The target was pyridoxal kinase from Pseudomonadota.

Target sequence: MDTYTQSAQPVIVSIQSQLVYGCAGNNAAMPLLQKLGATVYAVPTVLLSNTPHYPTIGGIDMASDIVEELLSRLLDRVPATGLTAILTGYIRDAATVTVVANFIDRIRKENPGIIVLADPVMGDTDLGLFIPEEVAHCVKSQLLSRADICTPNLFEARFIIGEDEVEPQDLQVALRAAGAGISVITGLGLEQGASEVQTVACQGAQRWSTSTPRLDIRPTGTGDLLAAAFLFHWLATRDVSMALQQSVDNVYSIMRQAADMSLQELEPARL

Starting binder sequence: SLEERGRRRFREFLREYMGDFDDPEFRRKLQMHFNFFLLNYALDHEGKEVSIDEFEEALDKLLERFKRKLRERIRRRRRR

Every structure described here, and everything said about binding, was computed rather than measured.

The first design took the starting binder as its template and changed K to H at position 29 and H to N at position 33, both in the second helix. K29 had formed salt bridges with the target's D124 and D126, while H33 had hydrogen-bonded to D124 and rested against L127 and F130. Computed binding went down sharply. H29 reached the backbone of D126 and both new residues touched L127, but neither engaged D124. Losing the charge pairing and the histidine's contacts with this acidic loop probably explained the fall.

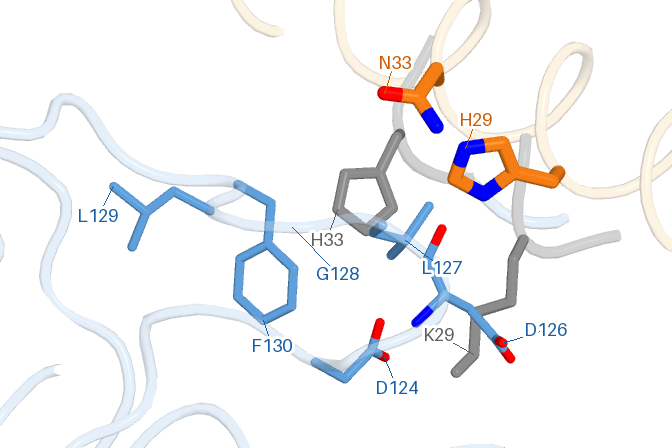
K to H at position 29 and H to N at position 33 near target D124, D126, L127 and F130, with old side chains gray, new ones orange and target residues blue. Only one of the repeated predictions is pictured each time, with dashes for its possible hydrogen bonds; some don't hold up in repeat predictions, and the text doesn't count them.

The next design changed only H to D at position 33, replacing the ring that met the target's D124, L127 and F130. Computed binding dropped steeply, and the complex could not be modelled with confidence. A carboxylate would be expected to repel D124 and to cover the hydrophobic neighbors poorly.

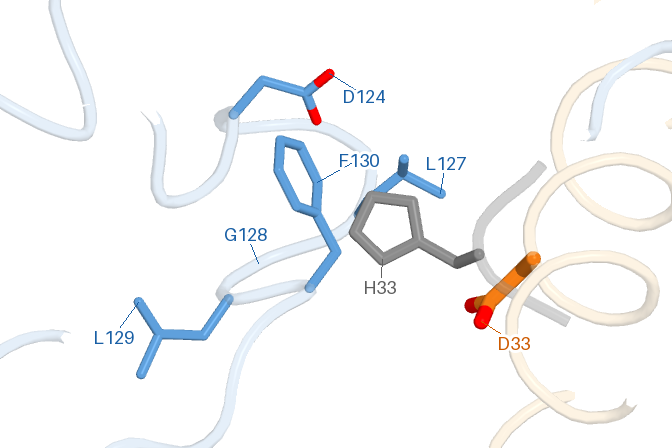
H to D at position 33, with target D124, L127 and F130.

N to L at position 35 was combined with F to I at position 36. N35 had hydrogen-bonded to the target backbone at P52 and Y54, and F36 had lain against P52, Y90 and F130. Computed binding went down. L35 still touched P52 but could form no side-chain hydrogen bonds, and the smaller I36 no longer reached Y90. Either loss could have been responsible.

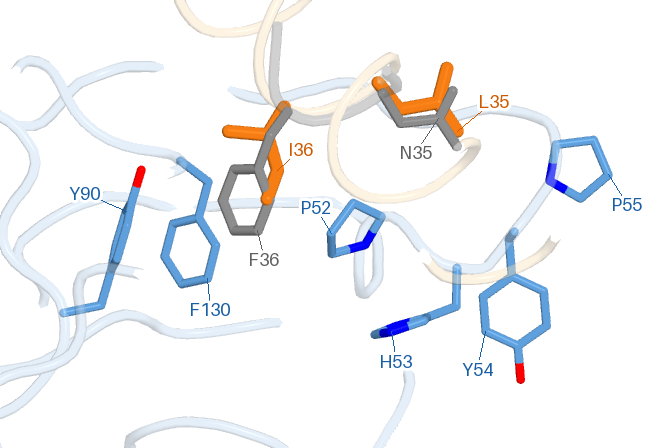
N to L at position 35 and F to I at position 36, with target P52, Y54, Y90 and F130.

Another design made F to D at position 36 and L to K at position 39. The phenylalanine had sat among the target's P52, Y90 and F130, and the leucine against L48. The result was a large fall in computed binding. D36 formed a salt bridge with target R92 and K39 with D61, although K39 also came close to the like charge of R92. The new ion pairs apparently could not repay the loss of hydrophobic packing.

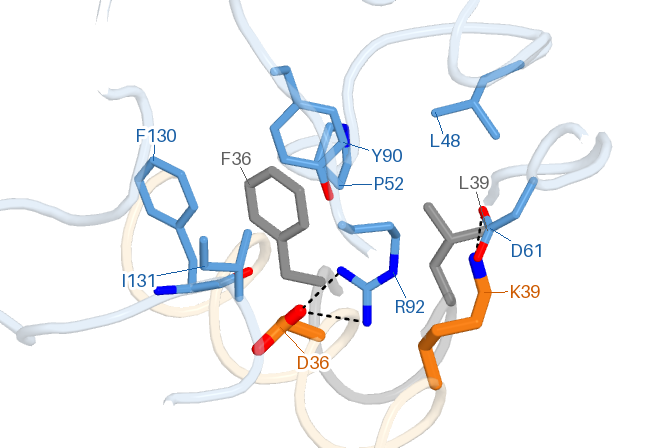
F to D at position 36 and L to K at position 39, with target L48, P52, D61, Y90, R92 and F130.

At the binder's C terminus, R to E at position 80 replaced a residue that touched the target's Q192 and hydrogen-bonded to its backbone. Computed binding hardly moved. E80 found no lasting partner, which suggested that this peripheral contact contributed little.

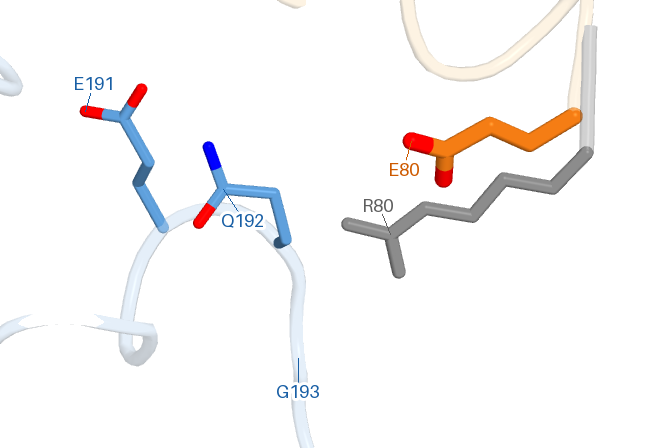
R to E at position 80, with target E191, Q192 and G193.

Back in the second helix, M to R at position 32 altered a side chain that lay against the target's P52, H53 and F130. Computed binding stayed about level. R32 still touched P52 and F130, plausibly through the nonpolar stretch of its side chain. The binder's K29 lost its salt bridge to D124, so that pairing appeared dispensable.

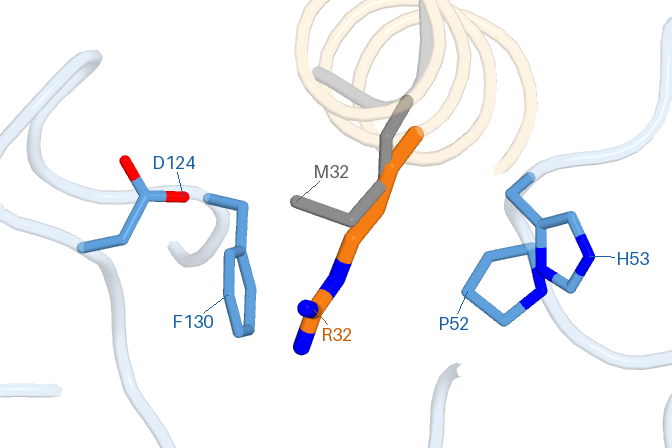
M to R at position 32, with target P52, H53 and F130.

N to Y at position 35 came together with R to H at position 76, in the third helix. N35 had bonded to the target backbone at P52 and Y54, whereas R76 had no persistent contact. Computed binding went far down. Y35 spread along target residues P52 to P55 without the hydrogen bonds, and H76 found no partner. The lost bonds were the more visible cause.

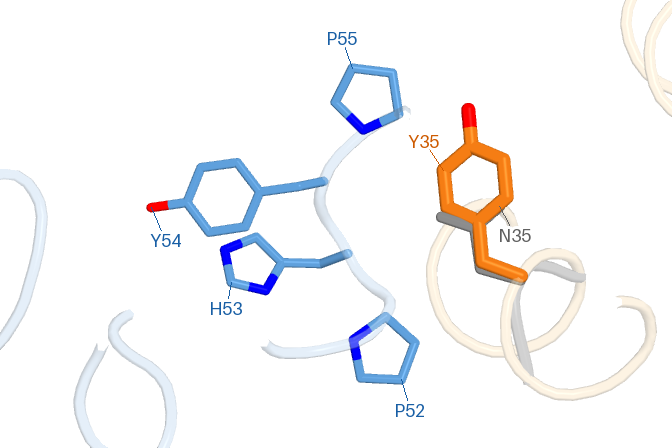
N to Y at position 35, with target P52, H53, Y54 and P55.

The edit N to Y at position 35 was then made alone, again replacing the amide bonded to the target's P52 and Y54. Computed binding fell, though less than with the pair. The ring covered the same stretch as before, suggesting that broader contact was a poor substitute for well-placed hydrogen bonds. The contacts did not explain the extra cost when H76 was present.

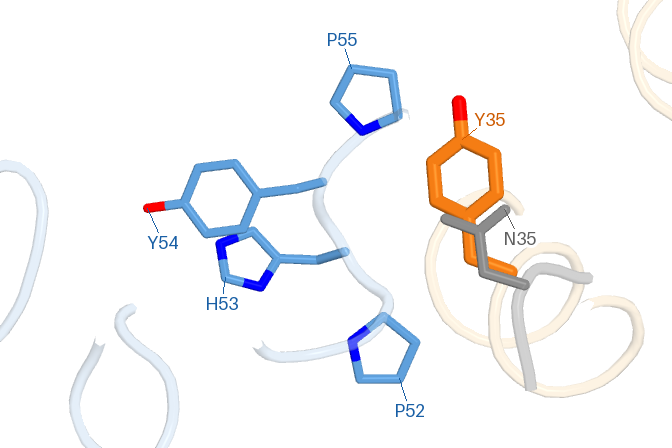
N to Y at position 35, with target residues P52 to P55.

R to K at position 76 exchanged another residue for the arginine that had no regular contact with the target. Computed binding was essentially unchanged. K76 also stayed clear of the interface and preserved the positive charge, so there was probably little to disturb.

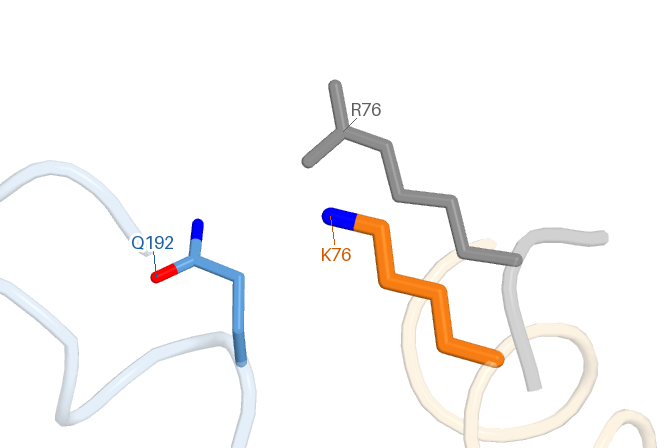
R to K at position 76, with target Q192.

The following design carried E to D at position 25 and M to F at position 32. E25 had formed salt bridges with the target's R214 and R218, and M32 had contacted P52, H53 and F130. Computed binding went up, and this design became the template. The shorter D25 paired only with R218, while F32 kept the methionine's partners. A rigid aromatic ring may have fitted the proline and aromatic surface better, but neither edit was tested alone.

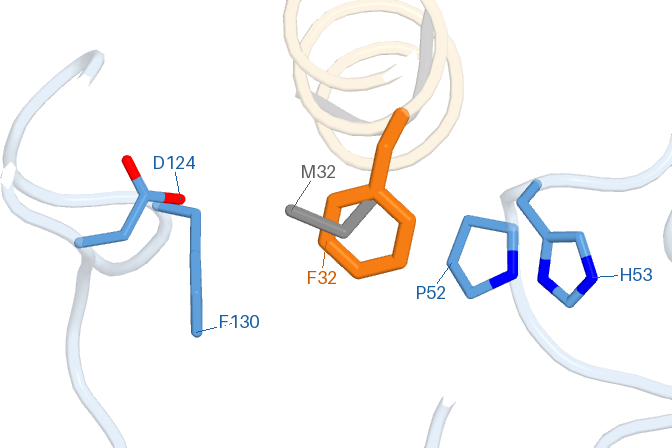
M to F at position 32, with target P52, H53 and F130.

On this template, F to Y at position 26 was paired with R to L at position 28. F26 had rested on the target's D126 and L127, and R28 now sat near the like charge of R218. Computed binding declined. L28 lay against R218 without that repulsion, but Y26 touched only D126. The more polar ring's loss of L127 may have outweighed any relief.

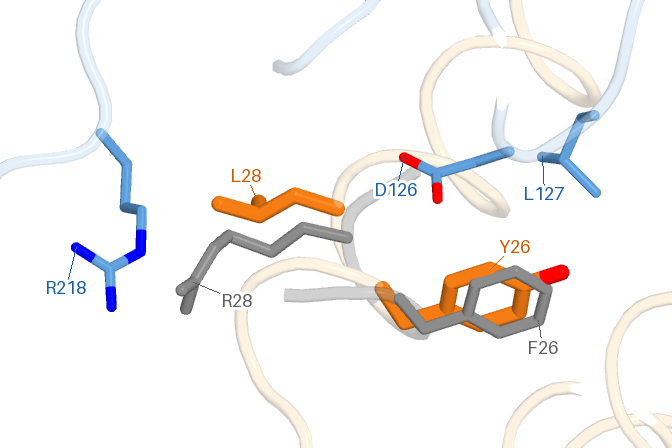
F to Y at position 26 and R to L at position 28, with target D126, L127 and R218.

N to E at position 35 accompanied L to A at position 43. N35 had bonded to the target backbone at P52 and Y54, while L43 had contacted I60, D61 and R92. Down went computed binding, by a wide margin. E35 touched P52 but lost the hydrogen bonds, as expected of a carboxylate that cannot donate to backbone carbonyls. A43 reached only R92, so both sites were probably weakened.

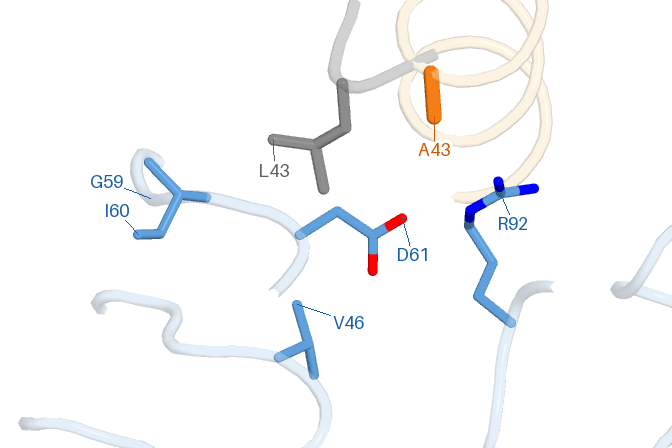
L to A at position 43, with target I60, D61 and R92.

A single edit, R to M at position 28, again replaced the arginine close to the target's R218. Computed binding remained much the same. M28 settled against H53 and R218, so removing the like charge seemed to matter little. This tolerance of a nonpolar residue hinted that Y26 had caused the earlier decline, although leucine and methionine need not behave alike.

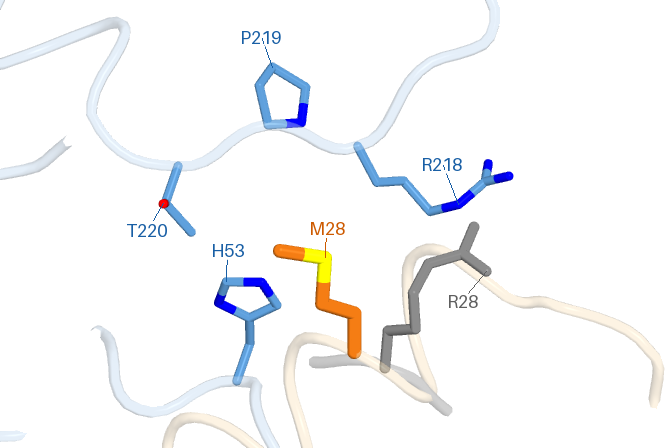
R to M at position 28, with target H53 and R218.

In the third helix, F to M at position 66 changed a residue that leaned on the target's L127. There was no clear shift in computed binding. M66 only grazed that leucine, which other binder residues also contacted, perhaps making the ring unnecessary.

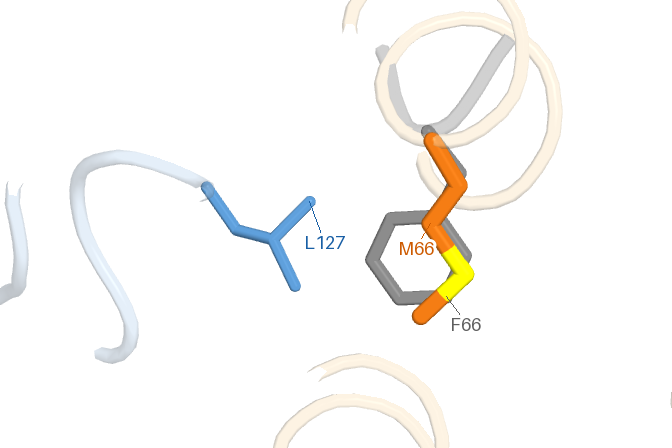
F to M at position 66, with target L127.

N to Q at position 35 was made with N to K at position 40. N35 had bonded to the target backbone at P52 and Y54, and in this template N40 had hydrogen-bonded to Y90 and R92. Computed binding went down heavily. The longer Q35 bonded to the backbone at Y54 and P55 instead, while K40 lost its polar partners and lay against P132. Both the shifted amide and a positive charge in place of R92's partner were plausible causes.

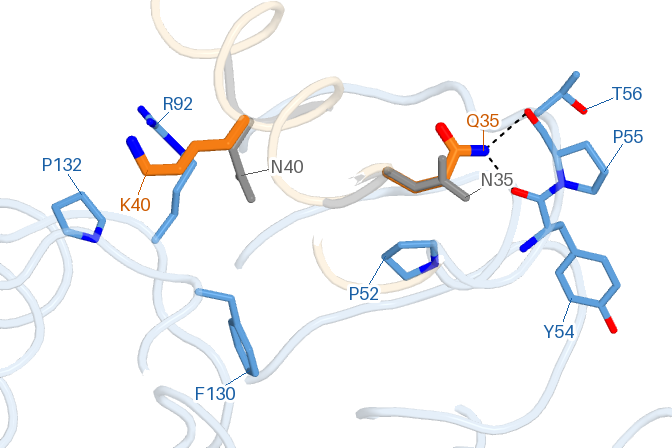
N to Q at position 35 and N to K at position 40, with target P52, Y54, P55, R92 and P132.

L to W at position 43 replaced the leucine that met the target's I60, D61 and R92. Computed binding rose, and the edit was carried forward. W43 kept those partners and extended to V46 and L48. The large indole probably covered a hydrophobic patch on the target's strands that leucine had left partly open. The gain came even though the binder's D25 lost its salt bridge with R218.

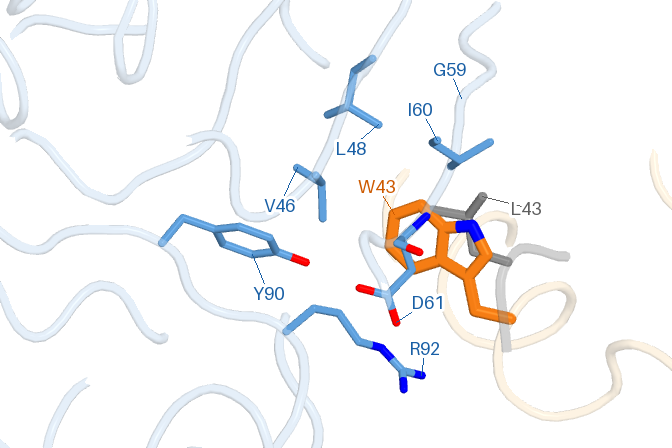
L to W at position 43, with target V46, L48, I60, D61 and R92.

That design was the best overall, combining E to D at position 25, M to F at position 32 and L to W at position 43. Its computed binding was far above that of the starting binder, and its interface was predicted with confidence.

Final binder sequence: SLEERGRRRFREFLREYMGDFDDPDFRRKLQFHFNFFLLNYAWDHEGKEVSIDEFEEALDKLLERFKRKLRERIRRRRRR

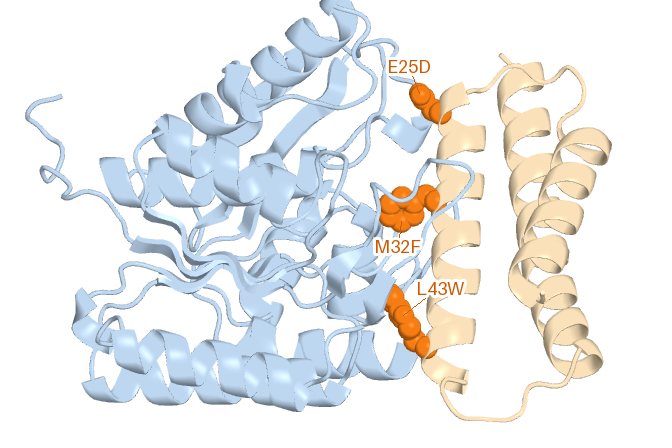
The final complex, with the target pale blue, the binder pale orange and the side chains that differ from the start as orange spheres.

Against this target, the predictions favored an interface carried by the binder's second helix. They favored a large aromatic residue at position 43 over the target's V46, L48 and I60, and phenylalanines at 32 and 36 against P52 and F130, although 32 also accepted methionine or arginine. The best-supported polar residues were H33, bonded to target D124, and N35, whose short amide met the backbone at P52 and Y54. Paired edits gave weaker support for keeping F26 on target L127, K29 beside D126, a hydrophobic residue at 39, and N40 bonded to R92. Binder positions 28, 66 and 80 tolerated the single edits tried, as 76 did lysine. The predictions disfavored an acid at 33 and tyrosine at 35, along with designs that otherwise replaced N35, shrank the side chain at 43, or traded the hydrophobic contacts at 36 and 39 for salt bridges.